# Mutating a minibinder against a bacterial cytotoxic translational repressor

The target was a bacterial cytotoxic translational repressor, or possibly one domain of it. Its site combined a strand near the N-terminus with neighboring helices and loops, presenting both hydrophobic and charged side chains.

Target sequence: MKILIIERTDKFKIEYKKLPENIKKAFKIQFTKFIDHPYAEFHPSLRVKRIQGTTNVFEMTITMGIRMTWQYIEDGILLRNIGKHDKALNNP

Starting binder, 63 residues: MTIREFFRRILERNFTPDKAERGLAFLDENGLIEASPRTEPGIALAVFLVREALEEAEEEAAQ

The binder met this site mainly through helix 3, with further contacts from helix 2 and the intervening loop. All structures and binding effects described here were computed, not measured.

## Round 1: A35E

The binder loop mutation A35E was predicted to be severely damaging. Alanine had only grazed target T32, and with glutamate the binder could not be placed reliably. A larger, charged group may have fitted poorly there.

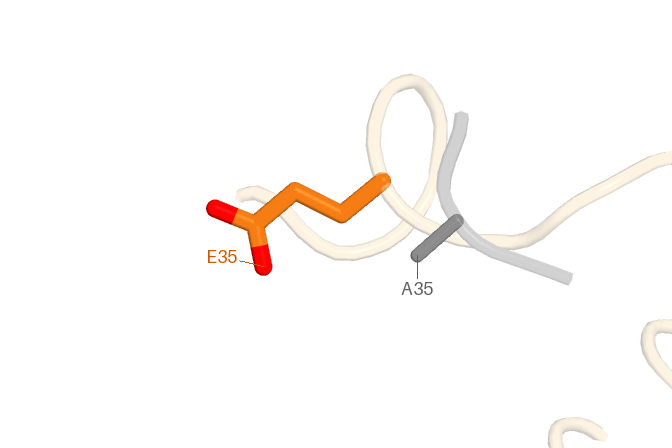
A35E, with the old side chain gray and the new orange; target residues, blue elsewhere, are too distant to appear. Dashes in these pictures mark polar contacts in a single prediction; a bond that most other predictions lack is treated as absent in the text.

## Round 2: I3E and P41A

Together, I3E in helix 1 and P41A in helix 3 scored above the start and were carried forward. Binder position 3 made no consistent contact before or after. A41 kept proline's contacts with target I3 and I35 but lost P38. Alanine may have suited the helix better, though neither mutation was tested alone.

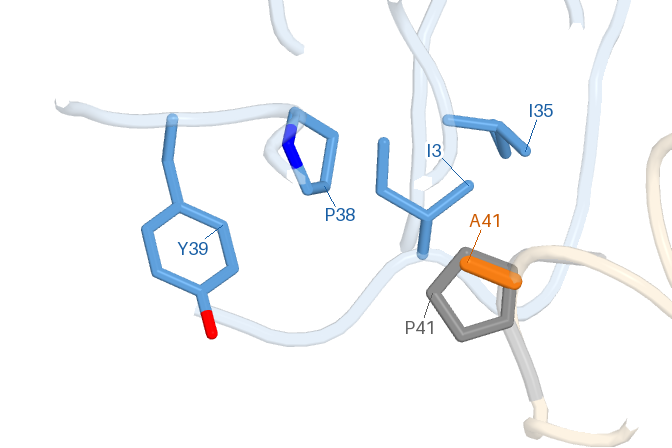
P41A beside target I3, I35, P38 and Y39.

## Round 3: E56Q

E56Q, in helix 3, scored far below the best design so far. Glutamate had formed a salt bridge with target K24, and the variant had no dependable binding mode. Since glutamine is nearly the same size, the charge probably mattered.

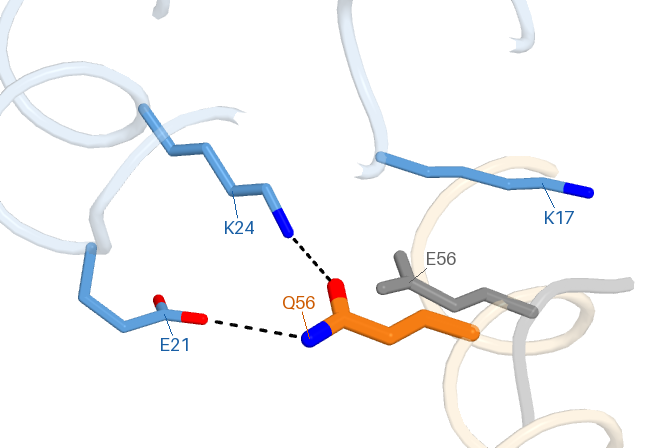
E56Q with target K17, E21 and K24.

## Round 4: E40V

Early in helix 3, E40V was computed to be highly unfavorable. Glutamate had rested against target L4, whereas valine left the binder's placement uncertain. Its short, branched side chain may have served both that contact and the helix poorly.

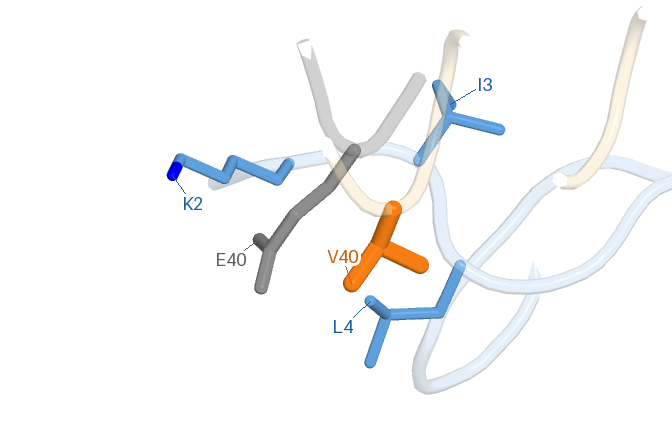
E40V near target K2, I3 and L4.

## Round 5: L32W and A44I

Pairing L32W in the loop with A44I in helix 3 was far inferior by the score. Leucine had contacted target K28, and alanine target I6. No convincing complex emerged, suggesting crowding, although either enlargement could have been responsible.

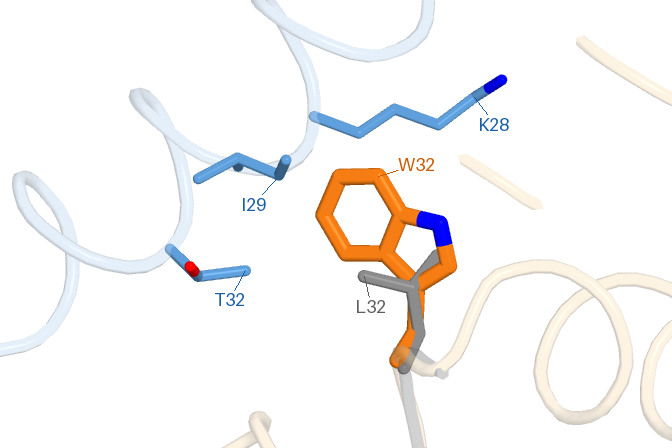
L32W, overlaid on the earlier pose, with target K28, I29 and T32.

## Round 6: E52Q

E52Q, midway along helix 3, was predicted to be tolerated, scoring about level, and was not kept. Glutamine still lay against target R8, replacing the salt bridge with a hydrogen bond, and both it and binder E56 gained contact with target Y16. This may have offset other losses: binder A44 left target I6, and binder E55 and E59 no longer paired with target K13.

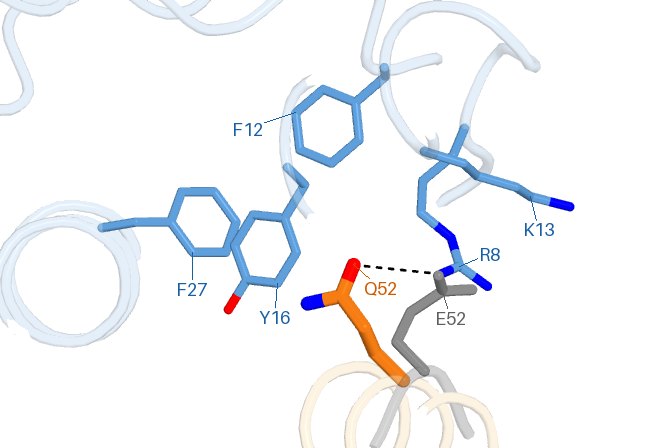
E52Q among target R8, F12, K13, Y16 and F27.

## Round 7: E55R and E59Q

With E55R and E59Q, late in helix 3, the binder was predicted to bind much more weakly. E55 had formed salt bridges with target R8 and K13, and E59 with target K13 and K17. The variant found no reliable orientation, plausibly because reversing one charge and removing another spoiled the match to this basic patch.

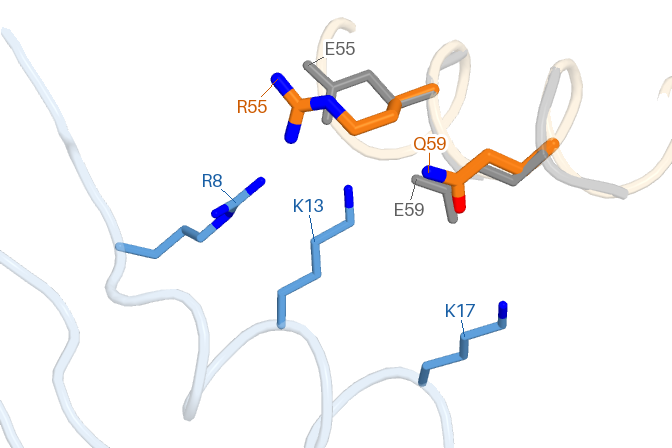
E55R and E59Q, overlaid on the earlier pose, with target R8, K13 and K17.

## Round 8: E55W

E55W scored far below the best design so far. Tryptophan leaned on target R8 but could not reproduce glutamate's salt bridges to R8 and K13. A broad aromatic surface was apparently no substitute for negative charge.

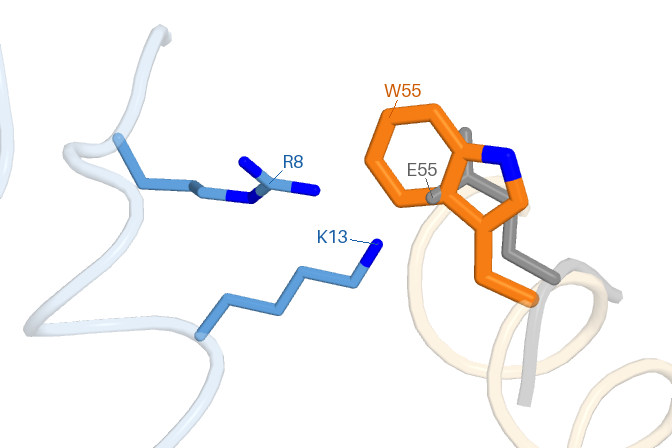
E55W beside target R8 and K13.

## Round 9: A44E and E52Y

The helix 3 pair A44E and E52Y was computed to be strongly unfavorable. Alanine had touched target I6 and glutamate had paired with target R8, but the new interface was too uncertain to read. An acid against hydrophobic surface, a bulky ring replacing a salt bridge, or both could explain this.

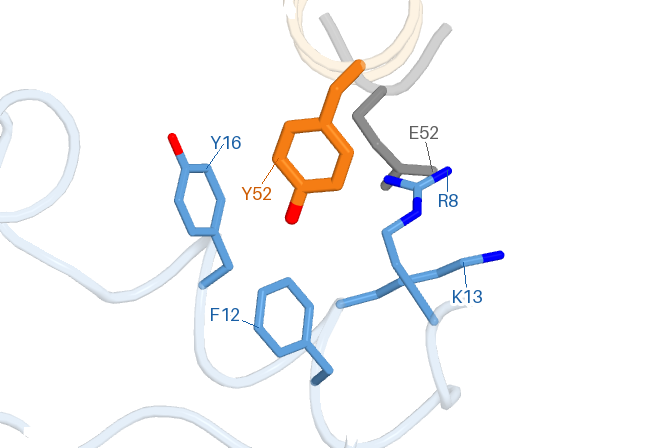
E52Y with target R8, F12, K13 and Y16.

## Round 10: S36I

In the loop, S36I was predicted to be advantageous and joined I3E and P41A. Serine had made no lasting contact, and isoleucine only brushed target T32. So slight a contact does not readily explain the gain.

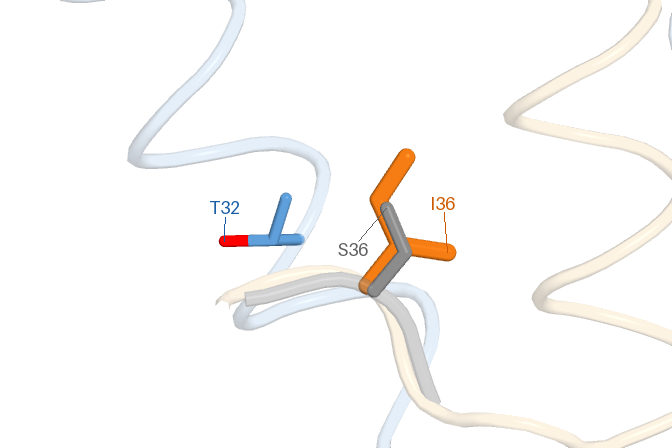
S36I near target T32.

## Round 11: A41I

A41I was greatly inferior by the score. Isoleucine retained target I3 and I35 and added P38, while binder R51 gained a hydrogen bond to the backbone of target I6. However, binder N30 and L45 lost their packing against target K28 and T32, respectively. Branching close to the backbone may have shifted how the binder sat.

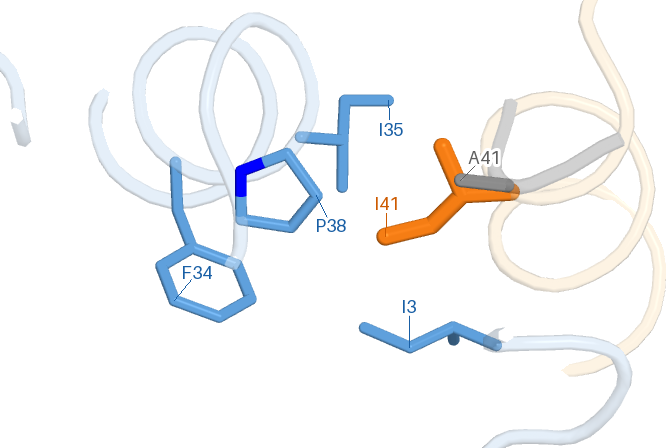
A41I among target I3, F34, I35 and P38.

## Round 12: A41Q

At the same position, A41Q scored on a par with the best design so far, so alanine stayed. Glutamine preserved the contacts with target I3 and I35, although binder E59 lost its salt bridge to target K17. Shape therefore seemed more important here than size.

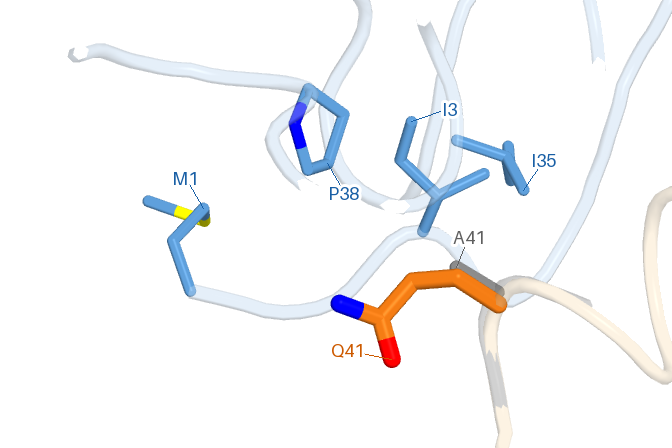
A41Q with target M1, I3, I35 and P38.

## Round 13: E40K

The charge reversal E40K was computed to be roughly neutral and was not adopted. Lysine maintained the contact with target L4 despite approaching the like charge of target K2. Considered alongside valine, this suggested that a long, flexible side chain counted for more than its charge.

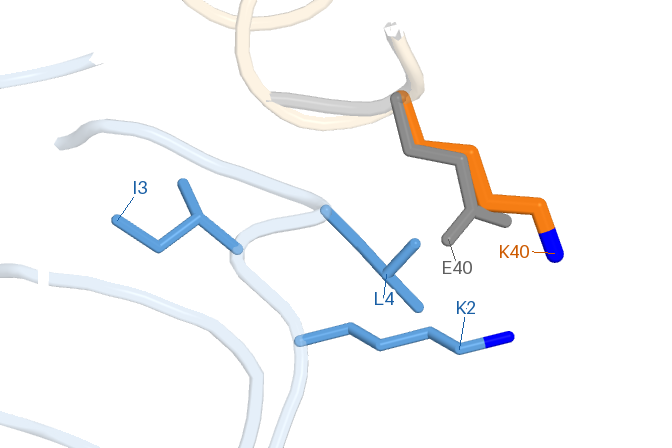
E40K beside target K2, I3 and L4.

## Round 14: E52D

The E52D variant was predicted to bind more weakly. Aspartate kept the salt bridge to target R8 but no longer packed against it. Elsewhere, binder P37 reached target D36, and binder N30 lost its packing with target K28. Given that glutamine was tolerated, reach probably mattered more than charge at position 52.

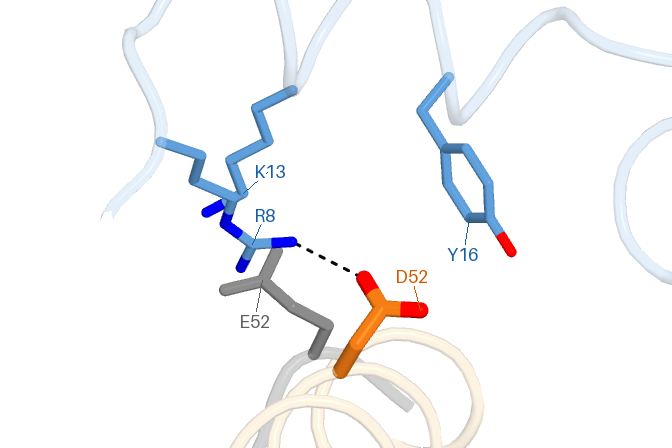
E52D near target R8, K13 and Y16.

## Round 15: A44K

A44K was predicted to be very damaging. Alanine by then sat against target L4 and I6. Lysine kept only L4, and binder E40 lost its own contact with that residue. The helix probably ran too close to the target strand to accommodate a long, charged side chain.

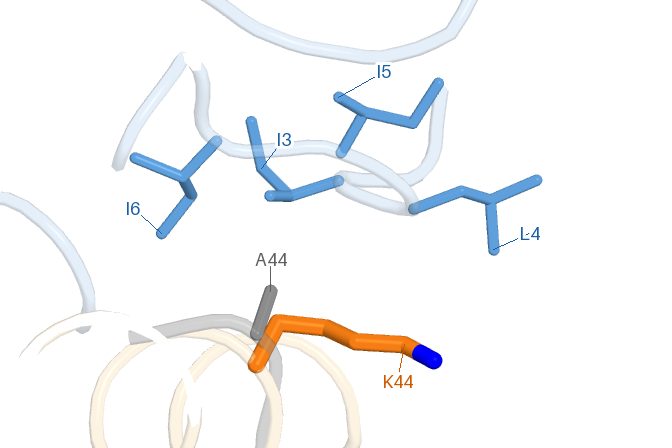
A44K alongside target I3, L4, I5 and I6.

## Round 16: L45A

L45A, in helix 3, was superior by the score and was retained. Leucine had touched target I6, F31, T32 and I35, whereas alanine reached only I35. Binder A41 lost target I35, but binder L49 gained target F31. Removing bulk may have let the helix settle more comfortably, even at the expense of contacts.

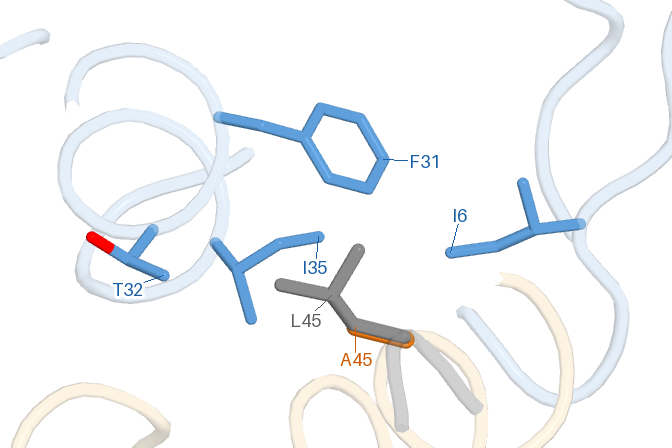
L45A facing target I6, F31, T32 and I35.

## Round 17: F48I

One helical turn along, F48I scored far below the best design so far. Phenylalanine had spanned target I6, R8 and L79, and without it no trustworthy arrangement was found. Isoleucine is also hydrophobic, so the ring's reach and flat face were the likely losses.

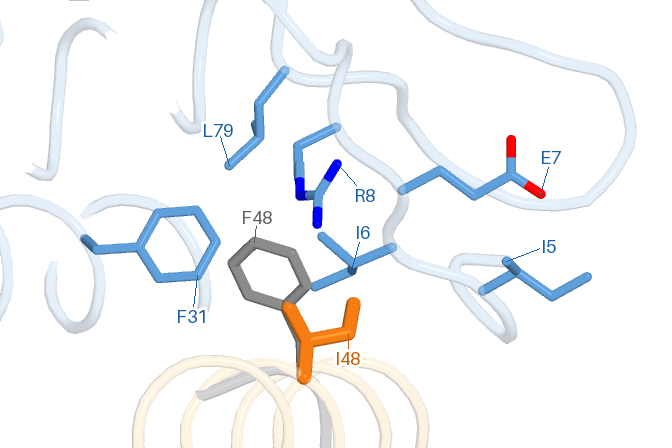
F48I, overlaid on the earlier pose, with target I5, I6, E7, R8, F31 and L79.

## Round 18: L32E

Back in the loop, L32E was computed to be highly unfavorable. Glutamate replaced leucine's packing against target K28 with a salt bridge, and binder F26 gained a backbone hydrogen bond to that lysine. Yet binder N30, A35 and A44 lost packing with target K28, T32 and L4, respectively. The new polar interactions apparently did not repay the looser fit.

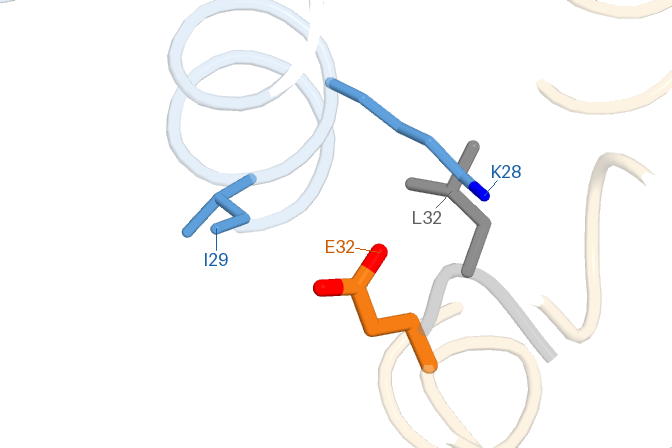
L32E with target K28 and I29, the old binder overlaid on the new pose.

## The design with I3E, S36I, P41A and L45A

The best design overall came from round 16. It carried I3E, S36I, P41A and L45A, scored far above the start and had a confidently predicted interface.

Final sequence: MTEREFFRRILERNFTPDKAERGLAFLDENGLIEAIPRTEAGIAAAVFLVREALEEAEEEAAQ

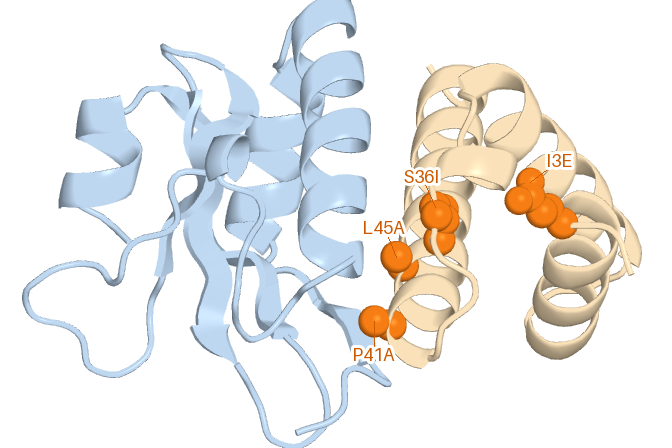
The final complex, with the target pale blue, the binder pale orange and side chains changed from the start as orange spheres.

## What this target wants from a binder

The predictions favored a helix with small side chains toward the target's hydrophobic surface and acids toward its basic patch. Binder A41, A44 and A45 covered target I3, L4, I6 and I35, the F48 ring lay across target I6, R8 and L79, and binder L49 met target F31. Glutamates at binder positions 55, 56 and 59 paired with target R8, K13, K17 and K24, with the clearest evidence for 55 and 56. Position 52 accepted glutamate or glutamine, and position 40 glutamate or lysine. In the binder loop, L32, A35 and I36 were preferred.

The predictions argued against β-branched residues at binder positions 40 and 41, a long side chain at 44, losing the ring at 48, shortening 52, removing the charge at 55 or 56, and placing glutamate at 32 or 35. Overall fit appeared to matter more than any added contact.